Designing a minibinder against a HicB family antitoxin

The target is a bacterial type II toxin-antitoxin system HicB family antitoxin: MNTMTYNGYHARIEFDAEDEVFFGKIAGISDVIGFHGDSVAELKKAFHEAVDDYLETCRKIGKEPQRPYSGKMMFRVAPEVHRRAALAAELSGKSLNQWAEEVLEEAADHFAEARLSA

The starting binder is: MRLLDSEFLSEDGKFLLWRLWVRDVADEEHTHLVNLAGPTGFKIEGAEDASEEYQAQVNLVVRRFFRRLFQ

Here is the predicted structure of the unmutated complex.
């Protein structure tokens, strides 16, 4: 719910009542980047610096910086589910990625349609 | 999750590289490289494929370690 945005990155923001500190993590990428501050102003500055530092570090080491919503997703599913999905894709003449993308898109569209039809 | 040990490895400008050893809730030990960037931000290596719960726990450990360093 509580998010900030900077330079195309997003962060989810929380407050730790025990430590009395605001903290956040950059969302939507697999790299694990955290930051914190004792006020909203400090937290915002920490977020901006964390993004800038991430990009600078990536440049220095020759790593392509990750961007949120890249289209790359990883799922951990039951082996039986994996097998059935792979078979369905094969029988449909599609790669598992193609099949999965269509399924995900249809499910997302149907979710939105169901809410609007109420 | 509990911090077991820490080791300073190197400094490059404002970036401080540490190795941390942690024990998770399942009593398994892990090690992570942590790059501290200035007083308030960090990057944790080796947790990219871990669950959101594990990532939240290791973030908490690193944040507390980091704040203790700069008290």
């Amino acid at each position: 719910m509580n998010t900030m945005t900077y330079n195309g990155y997003h962060a989810r923001i929380e407050f730790d009542a025990e430590d009395e500190v605001f903290f956040g993590k950059i969302a939507g990428i697999s790299d694990v980047i955290g930051f914190h501050g004792d006020s909203v102003a400090e937290l915002k500055k920490a977020f901006h610096e964390a993004v800038d530092d991430y990009l600078e570090t990536c440049r220095k080491i020759g790593k392509e910086p990750q961007r949120p919503y890249s289209g790359k997703m990883m799922f951990r599913v039951a082996p039986e589910v994996h097998r059935r999905a792979a078979l369905a894709a094969e029988l449909s003449g599609k790669s598992l990625n193609q099949w999965a993308e269509e399924v995900l898109e249809e499910a997302a569209d149907h979710f939105a349609e169901a809410r609007l039809s109420a | 999750m509990r911090l077991l040990d820490s080791e300073f490895l190197s400094e490059d400008g404002k970036f401080l590289l540490w190795r941390l050893w942690v024990r998770d809730v399942a009593d398994e030990e892990h090690t992570h490289l942590v790059n501290l960037a200035g007083p308030t931000g960090f990057k944790i290596e080796g947790a990219e494929d871990a669950s959101e719960e594990y990532q939240a726990q290791v973030n908490l450990v690193v944040r507390r370690f980091f704040r203790r360093l700069f008290q």

All structures and binding changes here are a computer model's predictions, not measurements.

Q: Suppose p.Pro39Ser/p.Arg63Thr were present. Would this design become a poorer binder?

A: No, it is predicted to be a better one, and becomes the incumbent. Binder helix residue 63 gives up salt bridges to target Asp16 and Asp19 but still rests against target Phe23 and His36. The shorter threonine may let the helix settle better, since binder Glu52 now pairs with target Arg12 and binder Asn59 hydrogen-bonds to the backbone of target Gly24. Binder loop residue 39 only grazes the target either way, though its share cannot be separated.

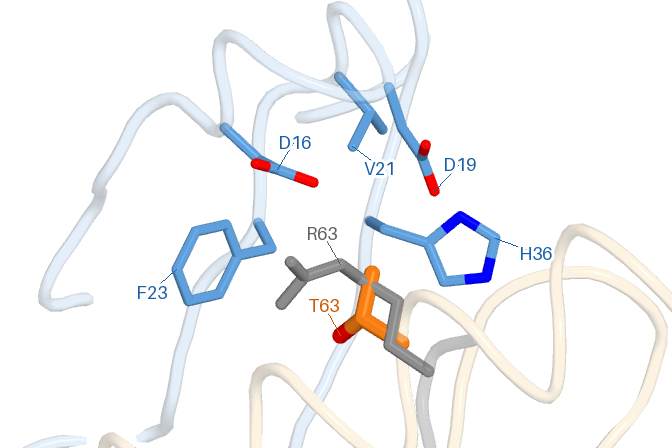
The p.Arg63Thr edit, old side chain gray and new orange, with target Asp16, Asp19, Phe23 and His36 in blue. Only one of the repeated predictions is pictured each time, with dashes for its possible hydrogen bonds; a bond that most other predictions lack is treated as absent in the text.

Q: What's the verdict on p.Glu48Arg/p.Asn59Trp?

A: Unfavorable, with far weaker predicted binding. In the incumbent, loop residue Glu48 lies against target Ser30, and Asn59 bonds to target Gly24. Tryptophan may be too large for that spot, but the mutant cannot be reliably placed on the target, so the cause is uncertain.

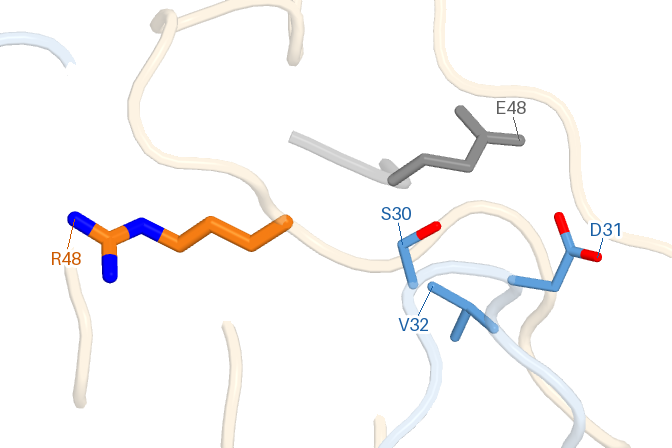
The p.Glu48Arg edit overlaid on the incumbent's pose, near target Ser30, Asp31 and Val32.

Q: What's the binding verdict on p.Phe42Ala/p.Arg67Met?

A: Unfavorable: much weaker modelled binding, with no dependable bound structure. Binder strand residue Phe42 loses the ring that covers target Gly34, and helix residue Arg67 loses the charge that pairs with target Asp38. Glycine leaves room that alanine probably cannot fill, though either edit could be responsible.

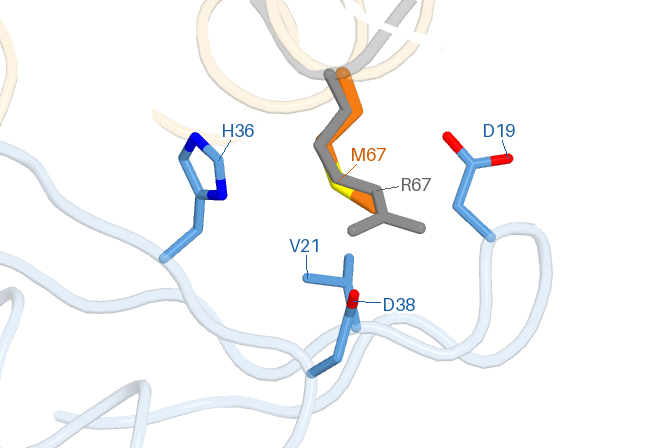
The p.Arg67Met edit overlaid on the incumbent's pose, near target Val21, His36 and Asp38.

Q: How would you summarize the binding consequence of p.Glu48Asp/p.Arg68Met?

A: Reduced binding is predicted. Binder Asp48 still touches target Ser30 and no longer sits close to the like-charged target Asp31. On the binder helix, however, Met68 drops arginine's salt bridge to target Asp19 and finds no lasting partner, which seems the likelier cost.

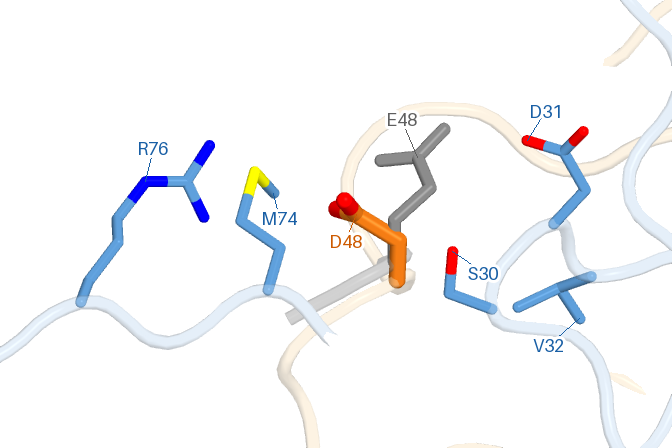
The p.Glu48Asp edit with target Ser30, Asp31 and Arg76.

Q: What is the expected affinity change for p.Phe42Val/p.Glu48Pro?

A: A large decrease. Valine removes the binder's ring over target Gly34, while proline restricts the loop backbone beside target Ser30. Either might disturb the pairing of binder and target strands, but no trustworthy pose emerges to show it.

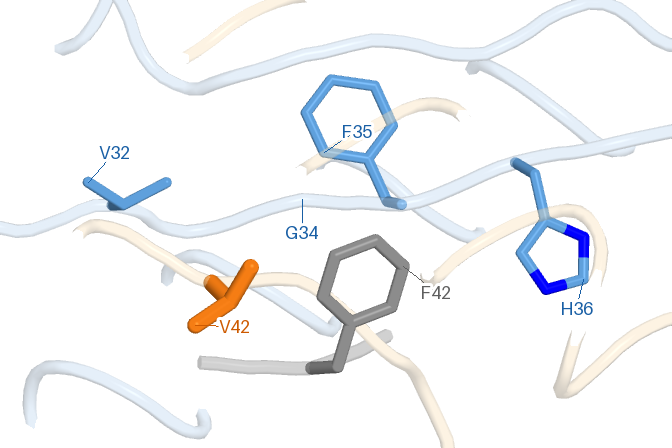
The p.Phe42Val edit overlaid on the incumbent's pose, near target Val32, Gly34 and His36.

Q: Thinking about p.Thr63Ile/p.Arg67Ala for the binder. Worth it?

A: Probably not; binding is predicted to fall sharply. Isoleucine replaces a hydroxyl with hydrocarbon bulk beside target Phe23 and His36, and alanine removes the long side chain reaching target Val21 and Asp38. With the mutant's placement unresolved, neither edit can be singled out.

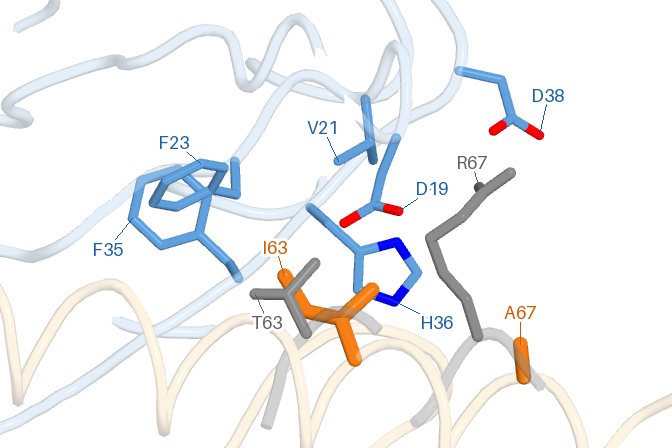
The p.Thr63Ile/p.Arg67Ala edits with target Val21, Phe23, His36 and Asp38.

Q: Suppose p.Ala47Ile/p.Ala56Phe were present. Would this design become a poorer binder?

A: Yes, a far poorer one in the prediction. In the incumbent, loop residue Ala47 just brushes target Val32, and helix residue Ala56 brushes target Glu14 and Phe23. Larger hydrophobic groups may fit badly here, especially beside an acid, but there is no reliable structure to check.

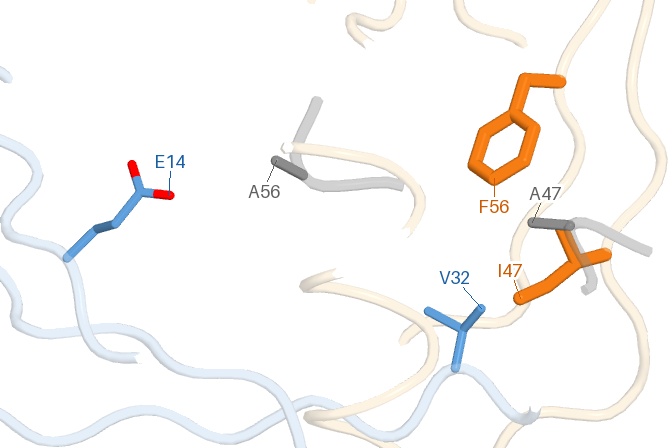
The p.Ala47Ile/p.Ala56Phe edits overlaid on the incumbent's pose, near target Glu14 and Val32.

Q: What's the verdict on p.Arg64Glu/p.Phe66Tyr?

A: Unfavorable, with much weaker computed binding. Binder helix residue Arg64 forms salt bridges with target Asp16 and Glu18, whereas glutamate puts a negative charge near target Asp16 and Asp19. Binder Arg68 also loses its bridge. Repulsion probably outweighs the closer contact of binder Tyr66 with target His36.

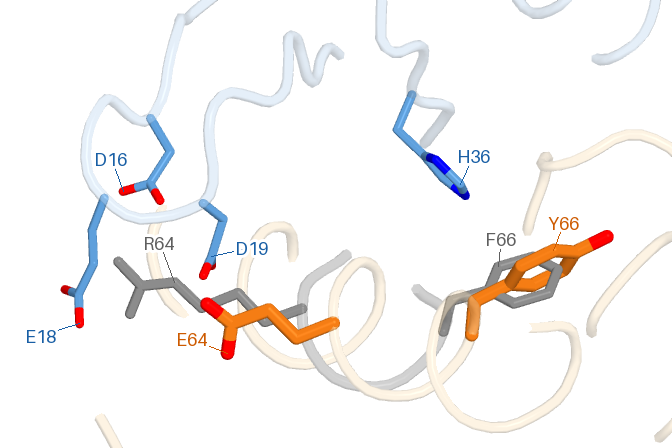
The p.Arg64Glu/p.Phe66Tyr edits with target Asp16, Glu18, Asp19 and His36.

Q: What's the binding verdict on p.Phe15His/p.Ala56Arg?

A: Favorable: stronger predicted binding, so both edits join the incumbent. Binder strand residue Phe15 hardly reaches target Asp53, while histidine nestles against it and forms a hydrogen bond. Binder Arg56 turns a glancing contact with target Glu14 into a salt bridge, and binder Arg68 gains one with target Glu18. Each edit gives a target acid a partner, so both plausibly help.

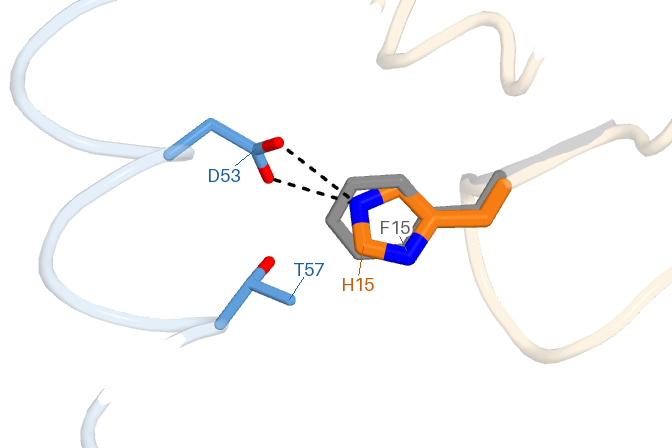
The p.Phe15His edit with target Asp53 and Thr57.

Q: How would you summarize the binding consequence of p.Asn59Tyr/p.Leu60Tyr?

A: Greatly reduced binding is predicted. On the binder helix, Tyr59 trades the hydrogen bond to target Gly24 for contact with target Phe23 and Lys25. Binder Tyr60 keeps leucine's contacts and hydrogen-bonds to target Asp16, which loses its bridge to binder Arg64. The two rings may displace better interactions than they supply.

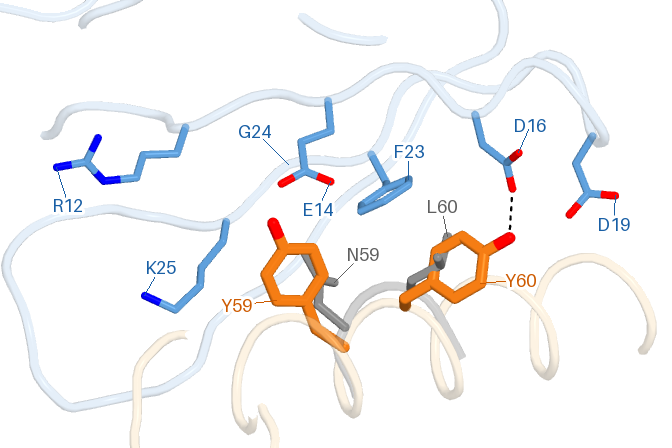
The p.Asn59Tyr/p.Leu60Tyr edits with target Asp16, Phe23, Gly24 and Lys25.

Q: What is the expected affinity change for p.Lys43Leu/p.Val58Leu?

A: A decrease. Binder strand residue Lys43 lies along target Ile33 and pairs with target Asp31, while leucine scarcely reaches either. Binder residue 58 has no stable target contact in either form, so losing the lysine is the likelier cause.

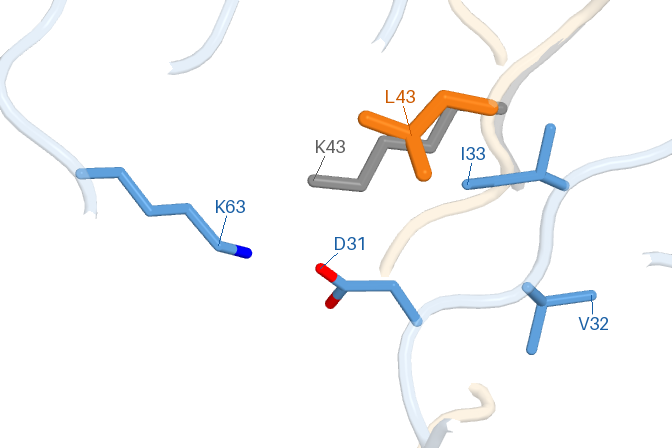
The p.Lys43Leu edit with target Asp31, Ile33 and Lys63.

Q: Thinking about p.Glu48Ser/p.Gln55Glu for the binder. Worth it?

A: Probably not; binding is predicted to fall. Binder Ser48 stays against target Ser30 and sheds the like charge near target Asp31. Binder helix residue Glu55 keeps its packing and adds a salt bridge to target Lys25. These contacts look helpful and do not explain the result.

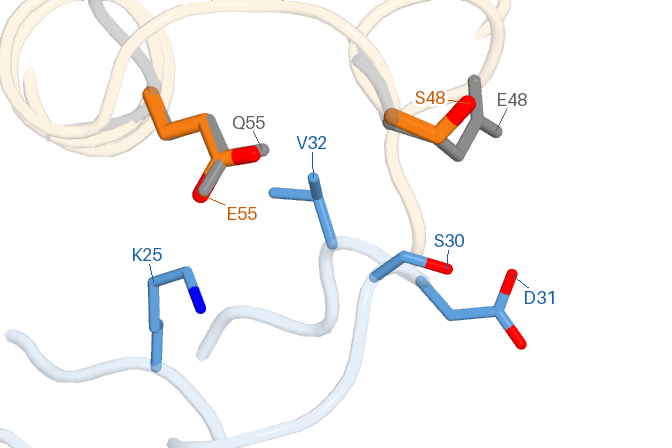
The p.Glu48Ser/p.Gln55Glu edits with target Lys25, Ser30, Asp31 and Val32.

Q: Suppose p.Thr63Asp/p.Arg68Asn were present. Would this design become a poorer binder?

A: Yes, it is modelled as a much poorer one. Binder Asp63 hydrogen-bonds to target His36 but leaves target Phe23, and binder Asn68 loses the bridges to target Glu18 and Asp19. Adding an acid and removing a base probably suits this acidic surface badly, even though binder Arg67 picks up new bridges.

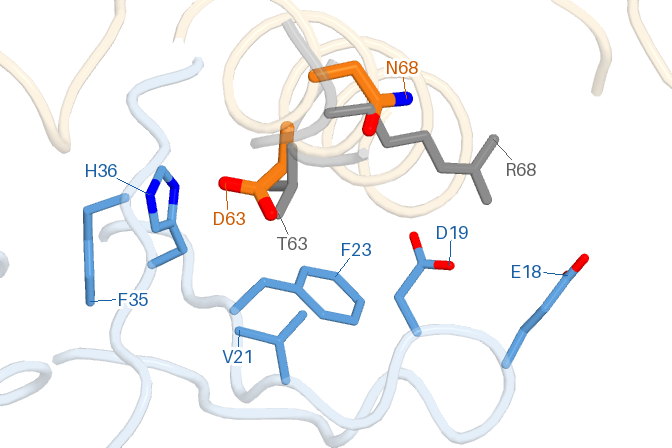
The p.Thr63Asp/p.Arg68Asn edits with target Glu18, Asp19, Phe23 and His36.

Q: What's the verdict on p.Lys43Met/p.Leu60Phe?

A: Unfavorable, with weaker predicted binding. Binder Met43 contacts target Ile33 and Tyr54 but cannot form a salt bridge with target Asp31. Binder Phe60 meets target Asp16 and Phe23, as leucine does. Like the Leu43 mutant, this suggests that lysine's charge matters, without isolating it.

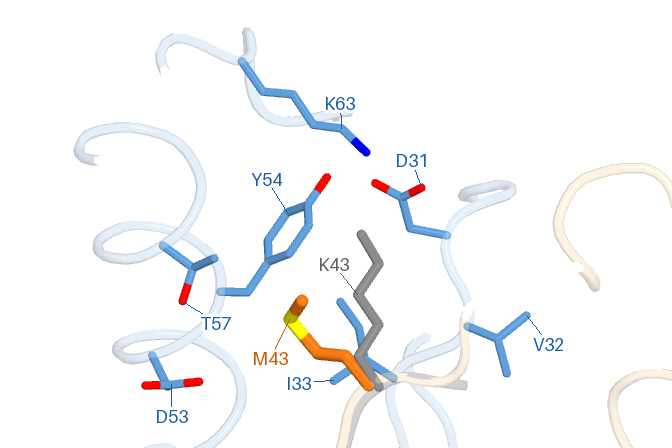
The p.Lys43Met edit with target Asp31, Ile33 and Tyr54.

Q: What's the binding verdict on p.Thr40Ile/p.Glu53Asp?

A: Unfavorable: weaker computed binding. Binder loop residue Thr40 shares a backbone hydrogen bond with target His36, whereas Ile40 loses it and leans on target Glu49. Binder residue 53 stays out of steady contact, so the lost bond is the more plausible explanation.

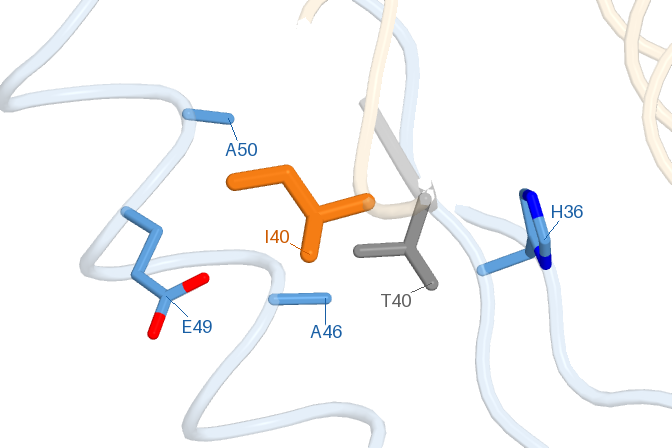
The p.Thr40Ile edit with target His36 and Glu49.

Q: How would you summarize the binding consequence of p.Thr40Gln/p.Arg67Asn?

A: Predicted binding is essentially unaltered, and the incumbent stays. Binder Gln40 keeps the backbone bond to target His36 and adds hydrogen bonds to that backbone and to target Glu42. Binder Asn67 still touches target Val21 but loses the links to target Asp19 and Asp38. Gain and loss may cancel.

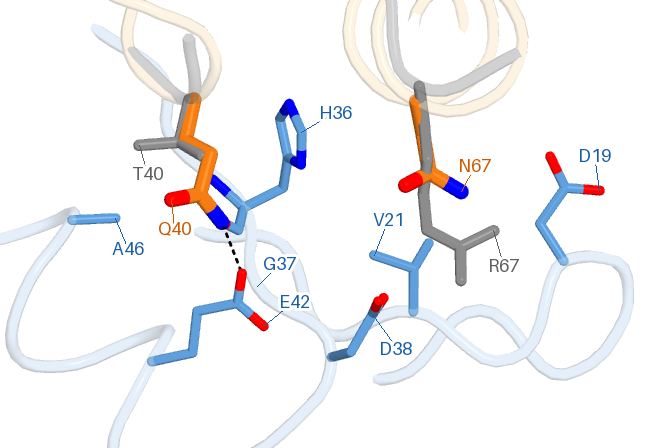
The p.Thr40Gln/p.Arg67Asn edits with target Val21, His36, Asp38 and Glu42.

The best design overall carries p.Phe15His/p.Pro39Ser/p.Ala56Arg/p.Arg63Thr and is predicted to bind far better than the start, with a confidently modelled interface.

Its sequence is: MRLLDSEFLSEDGKHLLWRLWVRDVADEEHTHLVNLAGSTGFKIEGAEDASEEYQRQVNLVVTRFFRRLFQ

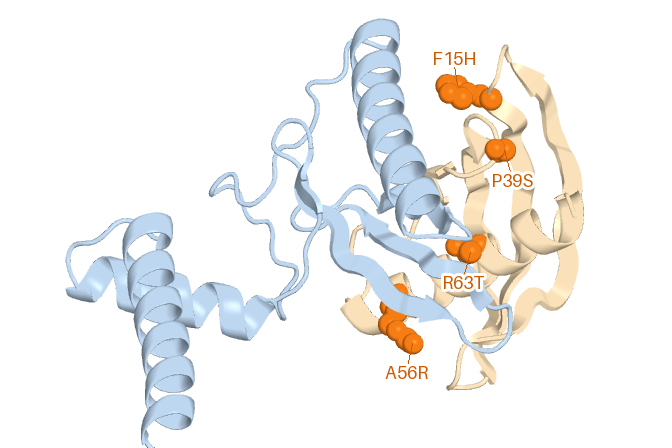
The final complex, target pale blue and binder pale orange, with side chains that differ from the start as orange spheres.

The predictions favor a binder whose residues 40, 42 and 44 pair backbone to backbone with target His36, Gly34 and Val32. Along that stretch they prefer a polar residue at 40, phenylalanine at 42, and lysine at 43 facing target Asp31. They also favor partners for the target's other acids: binder Lys14 and His15 for Asp53, Arg56 for Glu14, and Arg64 and Arg68 for the Asp16, Glu18 and Asp19 patch. Binder Arg67 reaches target Asp38, though asparagine appears tolerated alongside Gln40. Around target Phe23 and Gly24, the favored binder side chains are modest and uncharged: Asn59, Leu60 and Thr63.

Because the edits come in pairs, these preferences remain inferences. The predictions argue against acids at binder positions 63 and 64, aromatic rings at 59 and 60, and removing the positive charge at 43 or 68. Every mutant replacing binder Glu48 also fares worse, so a nearby like charge is not reason enough to change it.